# Substitutions in a minibinder against HypA

The target is hydrogenase maturation factor HypA, from a marine sediment metagenome.

Target sequence: MHELPVTQEMFSLIMKYAEENNAKKINSVSLKIGSLSTIIPENVKFYFEILSKNTIAERAELIFEKEKSKAYCINCKEDFEIEDLDLVCKKCGKENVFIRPDIGFIIKSITID

Starting binder sequence: QRELEIPEGFASAETVNALRRQHGLPPDDPDAPLIIYDEENDYEIEFEPYPGGEDPAYYVRVRERRQ

Here is the predicted structure of the unmutated complex.
């Protein structure tokens, strides 16, 4: 169950940044999830509620922005959206494609008091 | 209230290995960082391994390449 380790690291990171900036409360956490990520937002929310209890992050809103990962087909010279790592261009059927650098799970920002 | 940017994240070994393959690098070097350039957004993306187990296997940092 890999959401717990990810959520633990996320929690530690936001607490570090908040404390270094003298935050009294964390109100929200803005997160970005790419389509190649297997992370389920509901599981992250569940673990975050447990980890954040009795801390300045308690009841912080987790805002997830889902993003379509992309690949580039060299033959068609255009991008297309992908959902997995079985990379075949849907237009021409060739495998000569590049994954655009995409991030499976990233913290964009937090709002603090 | 104020907003504090944290351009960091996490990636699985599967994702990083797919990126290594696309850039002609060998897969499954869990102790080696991967640094790639995101030409669309003019950012440098660094994937740094950490000892927290196989999943998640990398910290992700996004840095501007130019000012």

All structures and binding changes here are computed predictions, unconfirmed by measurement.

## Step 1: Leu4Ile and Thr15Ile

Problem: After Leu4Ile and Thr15Ile, how well does the binder bind?

Solution: Better, by prediction, and this design becomes the baseline for further substitutions. The starting binder has no reliable placement on HypA. Now Ile4, in its first strand, lies against target Asn21, Ile110 and Ile112 and pairs backbones with Ile110. Ile15, in its helix, meets target Ile103. Both offer nonpolar surface to nonpolar partners, so either could be responsible.

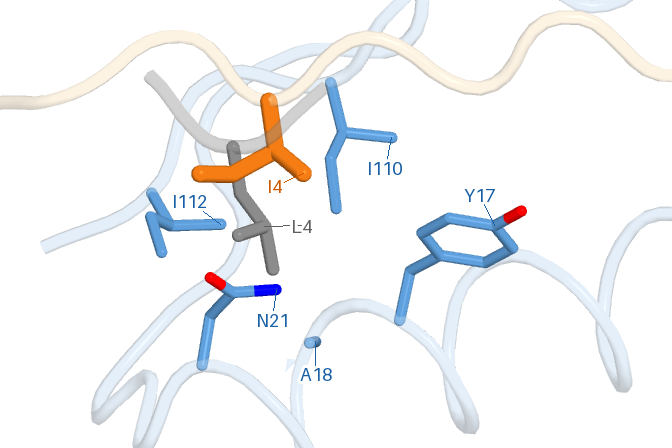
Leu4Ile, with the old side chain gray, the new one orange, and target Tyr17, Ala18, Asn21, Ile110 and Ile112 blue. Only one of the repeated predictions is pictured each time, with dashes for its possible hydrogen bonds; the text goes by what most predictions agree on, which may be fewer bonds.

## Step 2: Ile4Leu

Problem: In which direction does Ile4Leu push binding?

Solution: Predicted binding barely moves, and the baseline keeps Ile4. Leucine preserves the backbone hydrogen bond to target Ile110 while trading target Ile112 for Tyr17. Since either isomer serves, Thr15Ile probably explains the previous gain.

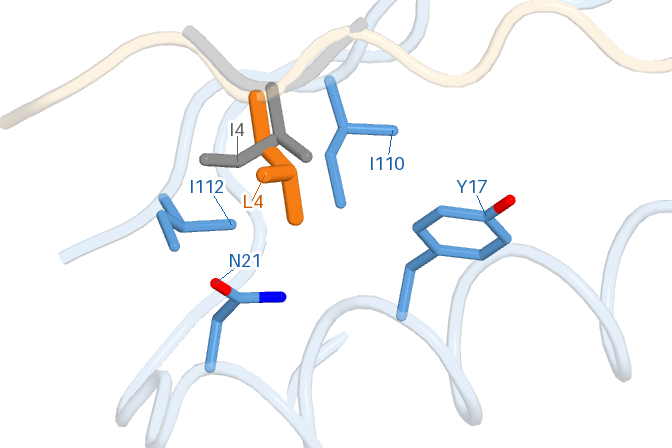
Ile4Leu beside target Tyr17, Asn21, Ile110 and Ile112.

## Step 3: Gly52Leu

Problem: Suppose Gly52Leu is introduced. What happens to binding?

Solution: Predicted binding increases, and Leu52 joins the baseline. The loop glycine has no lasting contact, whereas leucine reaches target Met1, Val6 and Glu9, plausibly burying more nonpolar surface. Nearby, binder Ala57 replaces Asp55 against target Met1, and binder Phe10 stops packing against target Met10 and Phe105.

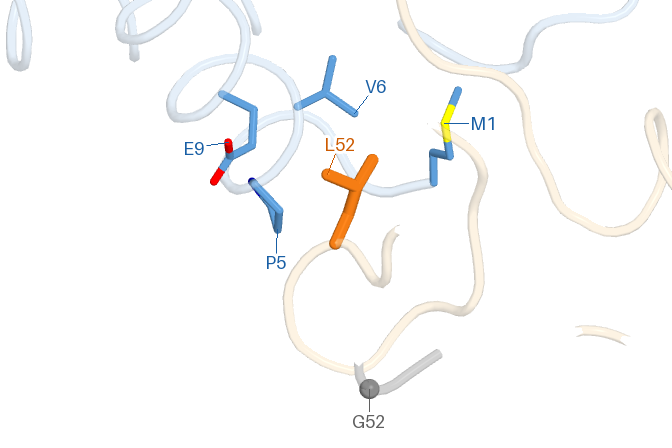
Gly52Leu near target Met1, Pro5, Val6 and Glu9, with the old binder laid onto the new pose.

## Step 4: Pro27Val and Ile36Val

Problem: How well does the binder bind after Pro27Val and Ile36Val?

Solution: About as well as before, in the prediction, so neither is kept. Loop position 27 has no steady partner either way, and the smaller valine at strand position 36 still reaches target Pro101. A salt bridge appears between binder Glu40 and target Lys70, without evident net benefit.

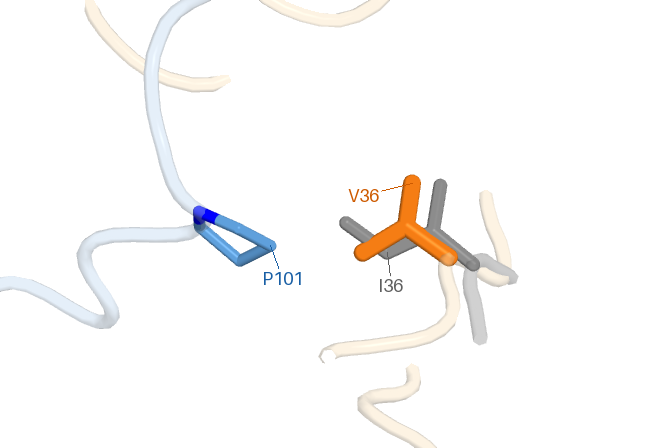
Ile36Val beside target Pro101.

## Step 5: Asp55Leu

Problem: Which way does Asp55Leu push binding?

Solution: Downward, by prediction, so Asp55 stays. This loop aspartate hydrogen-bonds to both the backbone and side chain of target His2. Leucine still touches the histidine, but its side chain cannot hydrogen-bond, which likely explains the loss.

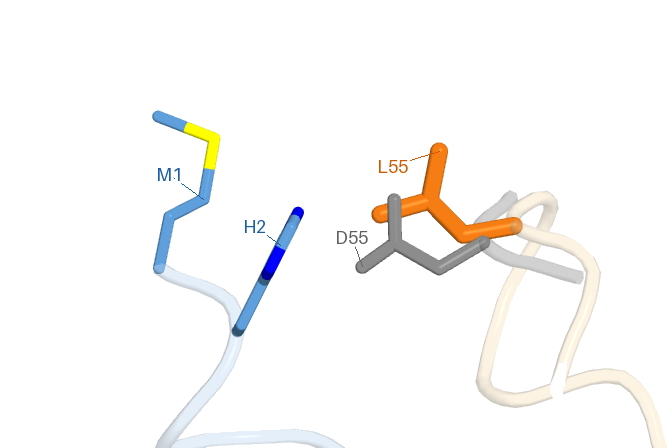
Asp55Leu beside target Met1 and His2.

## Step 6: Glu3Lys and Leu52Glu

Problem: What happens to binding with Glu3Lys and Leu52Glu?

Solution: Computed binding decreases, and both are dropped. In the first strand, Glu3 hydrogen-bonds to target Ser109 and touches Thr111; lysine merely rests against Ser109. Glu52 gives up leucine's hold on target Met1, Val6 and Glu9, perhaps repelled by Glu9, and the neighbouring shifts of step 3 reverse. Either substitution could be costly.

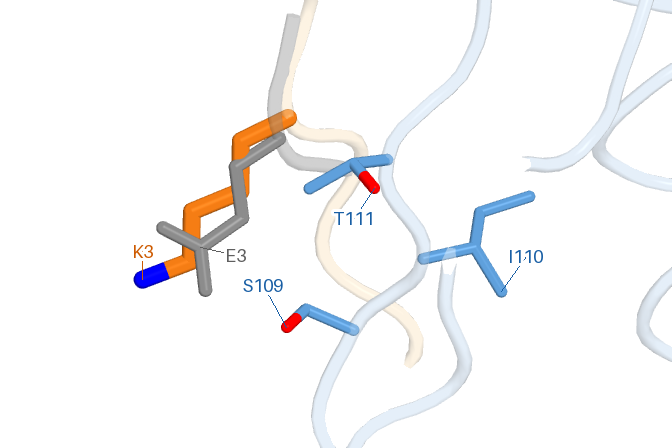
Glu3Lys beside target Ser109, Ile110 and Thr111.

## Step 7: Phe10Leu and Gln22Val

Problem: After Phe10Leu and Gln22Val, how well does the binder bind?

Solution: Less well, as modelled, so the baseline stands. Leu10 keeps the strand's backbone bond to target Phe105 and adds contact with target Val6. In the helix, Gln22 lies against target Phe98 and Ile99 and hydrogen-bonds to the Ile99 backbone; valine touches target Leu87 instead. That lost bond is a plausible cause, though not an isolated one. Binder Arg21 also gains a bond to target Leu85's backbone, while binder Asp38 leaves target Pro101.

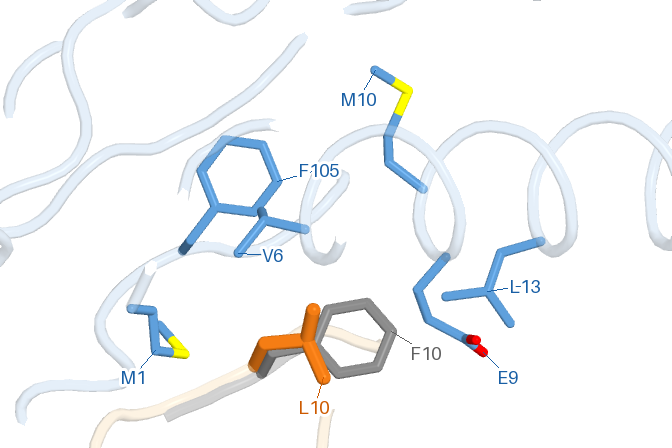
Phe10Leu among target Met1, Val6, Glu9, Met10, Leu13 and Phe105.

## Step 8: Ser12Leu and Phe47Tyr

Problem: In which direction do Ser12Leu and Phe47Tyr push binding?

Solution: Steeply downward in the prediction, and neither is kept. The binder can no longer be placed reliably. In the baseline, Ser12 only grazes target Met1 and Phe47 has no stable partner, so the contacts of these strand residues do not explain the collapse.

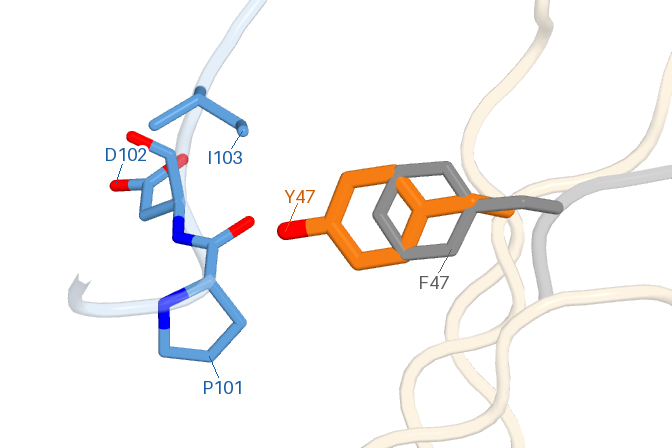
Phe47Tyr near target Pro101, Asp102 and Ile103, with the variant laid onto the earlier design's pose.

## Step 9: Gln1Tyr

Problem: If Gln1Tyr goes in, what happens to binding?

Solution: Predicted binding decreases, so Gln1 remains. Both residues touch target Thr111 from the binder's tip, but only glutamine hydrogen-bonds to target Asn27. Its flexible amide may reach where a rigid ring cannot.

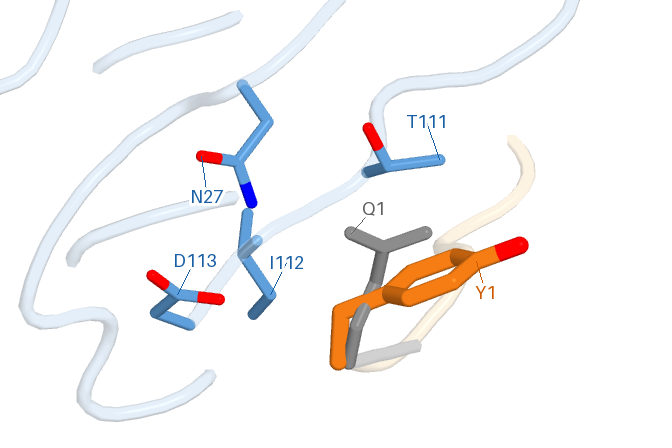
Gln1Tyr beside target Asn27, Thr111, Ile112 and Asp113.

## Step 10: Pro7Leu

Problem: How well does the binder bind after Pro7Leu?

Solution: Better than before, by prediction, and Leu7 enters the baseline. Proline, in the second strand, only brushes target Ile107. Leucine forms backbone hydrogen bonds with target Ile107 and Lys108, although binder Ile6 loses touch with target Ile14. Proline lacks a backbone NH and restricts the chain's shape, so the gain probably comes from improved strand pairing.

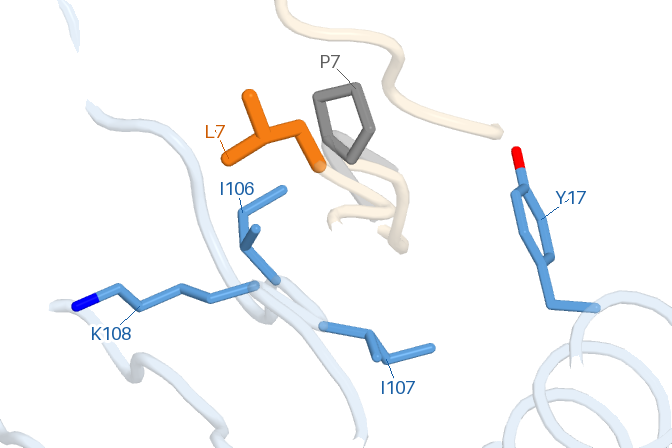
Pro7Leu beside target Tyr17, Ile106, Ile107 and Lys108.

## Step 11: Ile36Val and Phe47Tyr

Problem: Which way do Ile36Val and Phe47Tyr move binding?

Solution: Neither way appreciably, as computed, so the baseline holds. Val36 again preserves contact with target Pro101. Where Phe47 skims target Asp102, tyrosine hydrogen-bonds to that residue's backbone, and binder Leu7 settles against target Lys108.

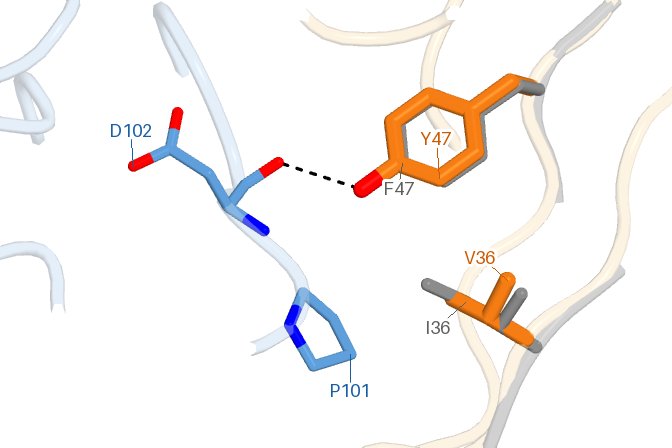
Ile36Val and Phe47Tyr beside target Pro101 and Asp102.

## Step 12: Phe47Tyr

Problem: What happens to binding with Phe47Tyr alone?

Solution: Predicted binding stays about level, and Phe47 is retained. The same new contacts appear; the bond to target Asp102 may only repay the cost of taking a hydroxyl out of water. Tolerance of tyrosine points to Ser12Leu as the trouble in step 8, though the baseline has since changed.

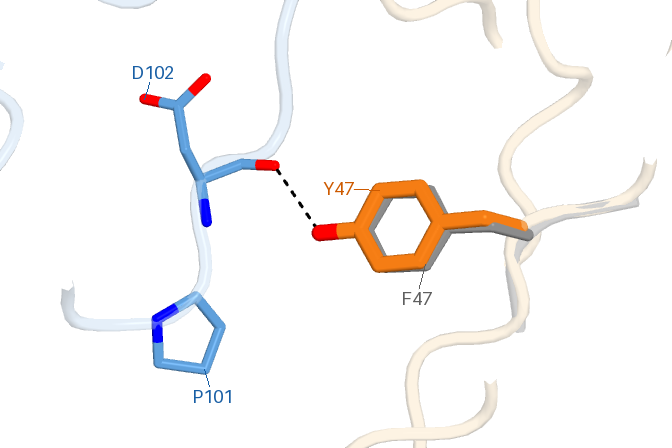
Phe47Tyr beside target Pro101 and Asp102.

## Step 13: Glu64Pro

Problem: After Glu64Pro, how well does the binder bind?

Solution: About as well, by prediction, and Glu64 stays. Neither residue engages HypA from this spot in the last strand, which may be why proline is tolerated here.

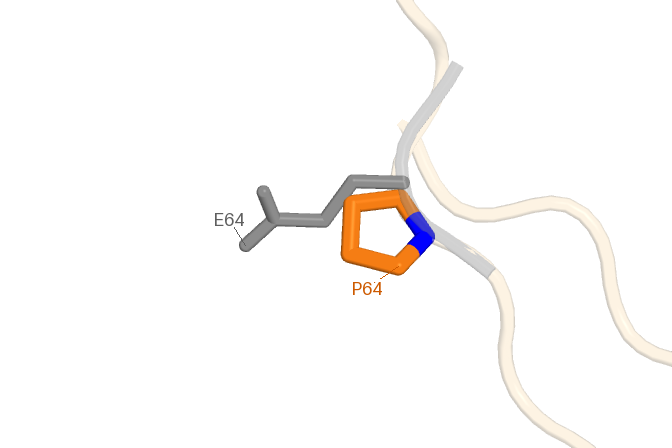
Glu64Pro, with no target residue close enough to draw.

## Step 14: Glu8Pro and Ala57Gln

Problem: In which direction do Glu8Pro and Ala57Gln push binding?

Solution: Far downward, as modelled, and both are discarded. Glu8 rests on target Tyr17 and hydrogen-bonds to it. Proline shifts to target Leu13 and keeps a backbone bond to Ile107, but binder Leu7 loses its pairing with target Lys108, and binder Ile6 leaves Leu13.

In the last strand, Gln57 lacks alanine's contact with target Met1, which binder Leu52 also loses. Proline may distort the paired strand, and glutamine may be too large for its space; their shares cannot be separated. New packing by binder Phe10 and Leu52 does not compensate.

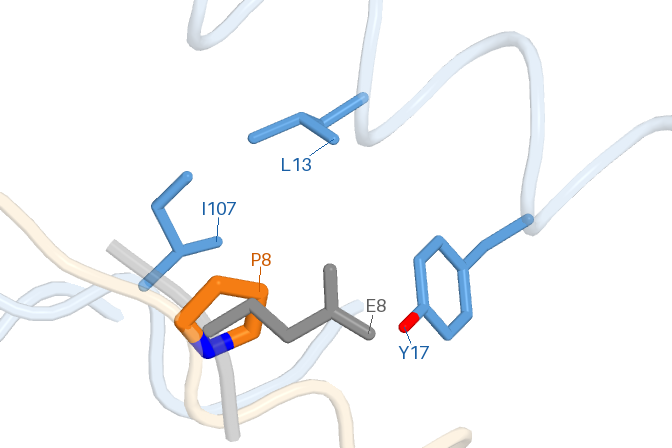
Glu8Pro beside target Leu13, Tyr17 and Ile107.

## Step 15: Glu54Gly

Problem: Suppose Glu54Gly is introduced. What happens to binding?

Solution: Computed binding hardly changes, so Glu54 remains. Neither loop residue holds on to HypA. Neighbouring binder Asp55 loses its packing on target His2 and its bond to that backbone, yet keeps the bond to the histidine side chain, which may matter more.

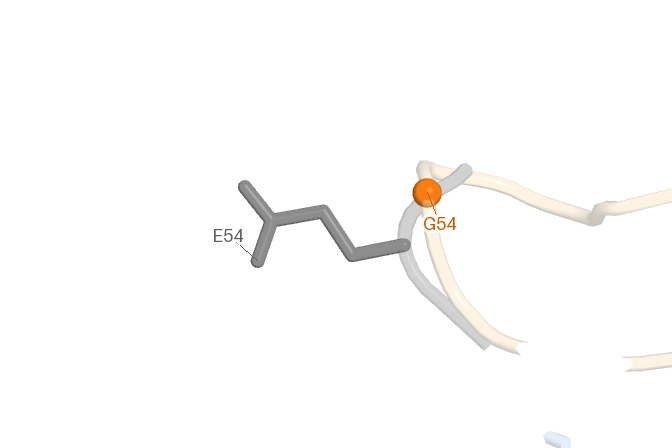
Glu54Gly, with no target residue near enough to show.

## Step 16: Pro30Phe

Problem: How well does the binder bind after Pro30Phe?

Solution: Much as before, in the prediction, and Pro30 is kept. This loop position makes no sustained contact in either form, so the aromatic ring apparently finds no target surface to cover.

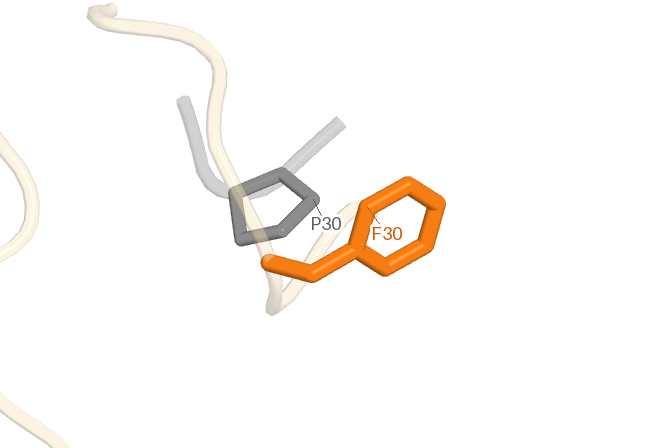
Pro30Phe, with no target residue within drawing range.

## Step 17: Ser12Asp

Problem: Which way does Ser12Asp push binding?

Solution: Predicted binding stays roughly put, as does the baseline. Aspartate turns serine's glancing contact with target Met1 into packing and a hydrogen bond to its backbone, while binder Glu8 reaches target Leu13. Position 12 thus accepts another small polar residue, but the extra contacts bring no clear benefit.

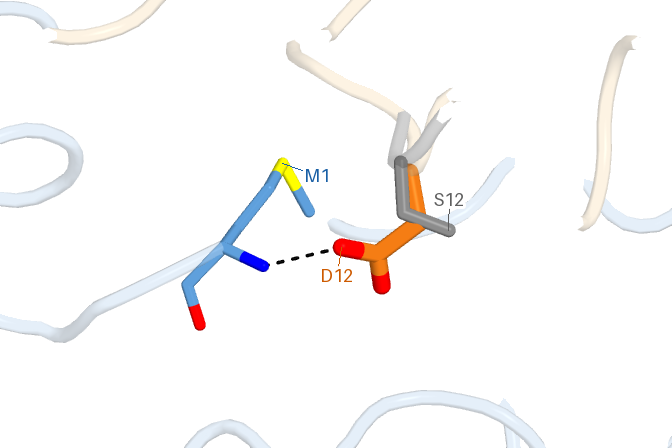
Ser12Asp beside target Met1.

## Step 18: Asp55Gln

Problem: What happens to binding if Asp55Gln goes in?

Solution: It is expected to stay about the same, and Asp55 remains. Glutamine loses the bond to target His2's backbone but still touches that residue and bonds to its side chain. Together with steps 5 and 15, this suggests that the side-chain hydrogen bond matters more than negative charge.

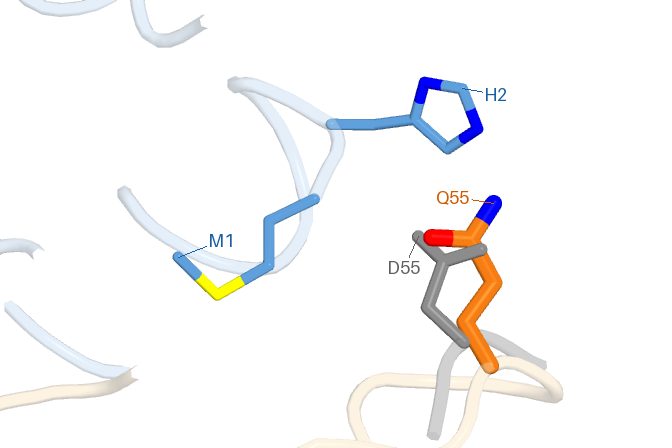
Asp55Gln beside target Met1 and His2.

## The final design and what HypA wants

The best design comes from step 10 and carries Leu4Ile, Pro7Leu, Thr15Ile and Gly52Leu. It is predicted to bind far better than the start, with a confidently modelled interface.

Final binder sequence: QREIEILEGFASAEIVNALRRQHGLPPDDPDAPLIIYDEENDYEIEFEPYPLGEDPAYYVRVRERRQ

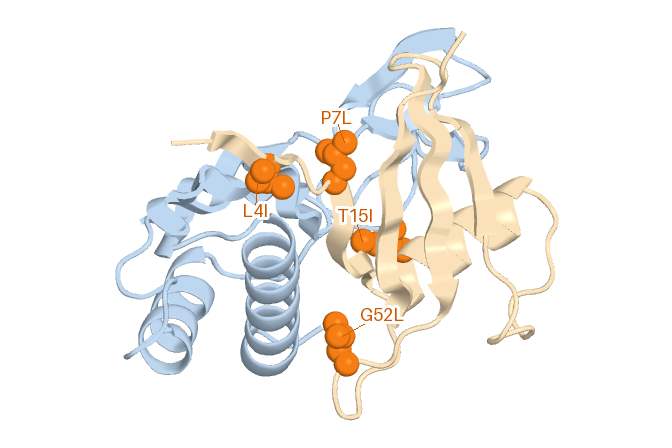
The final complex, with the target pale blue, the binder pale orange and side chains that differ from the start as orange spheres.

The predictions favor a binder that pairs its backbone with the target strand from Phe105 to Ile112, here through binder positions 2, 4, 6, 7, 8 and 10. Nonpolar side chains accompany that pairing: isoleucine or leucine at 4, and Ile6 against target Leu13, Tyr17, Ile107 and Ile110.

They also favor nonpolar contacts beyond the strand. Binder Leu52 covers target Met1 and Glu9, with small Ala57 also against Met1. Binder Ile15 meets target Leu36 in the final model, and isoleucine or valine at 36 suits target Pro101.

The favored designs keep polar partners too: binder Gln1 for target Asn27, and aspartate or glutamine at 55 for target His2. Binder Glu3, Glu8 and Gln22 bond to target Ser109, Tyr17 and Ile99 respectively, though none is tested alone.

The predictions disfavor proline at binder position 7, tyrosine at 1 and leucine at 55. Paired substitutions cast less certain doubt on proline at 8, leucine at 12, valine at 22, glutamate at 52 and glutamine at 57. Substitutions that stay out of the target's reach bring no predicted gain.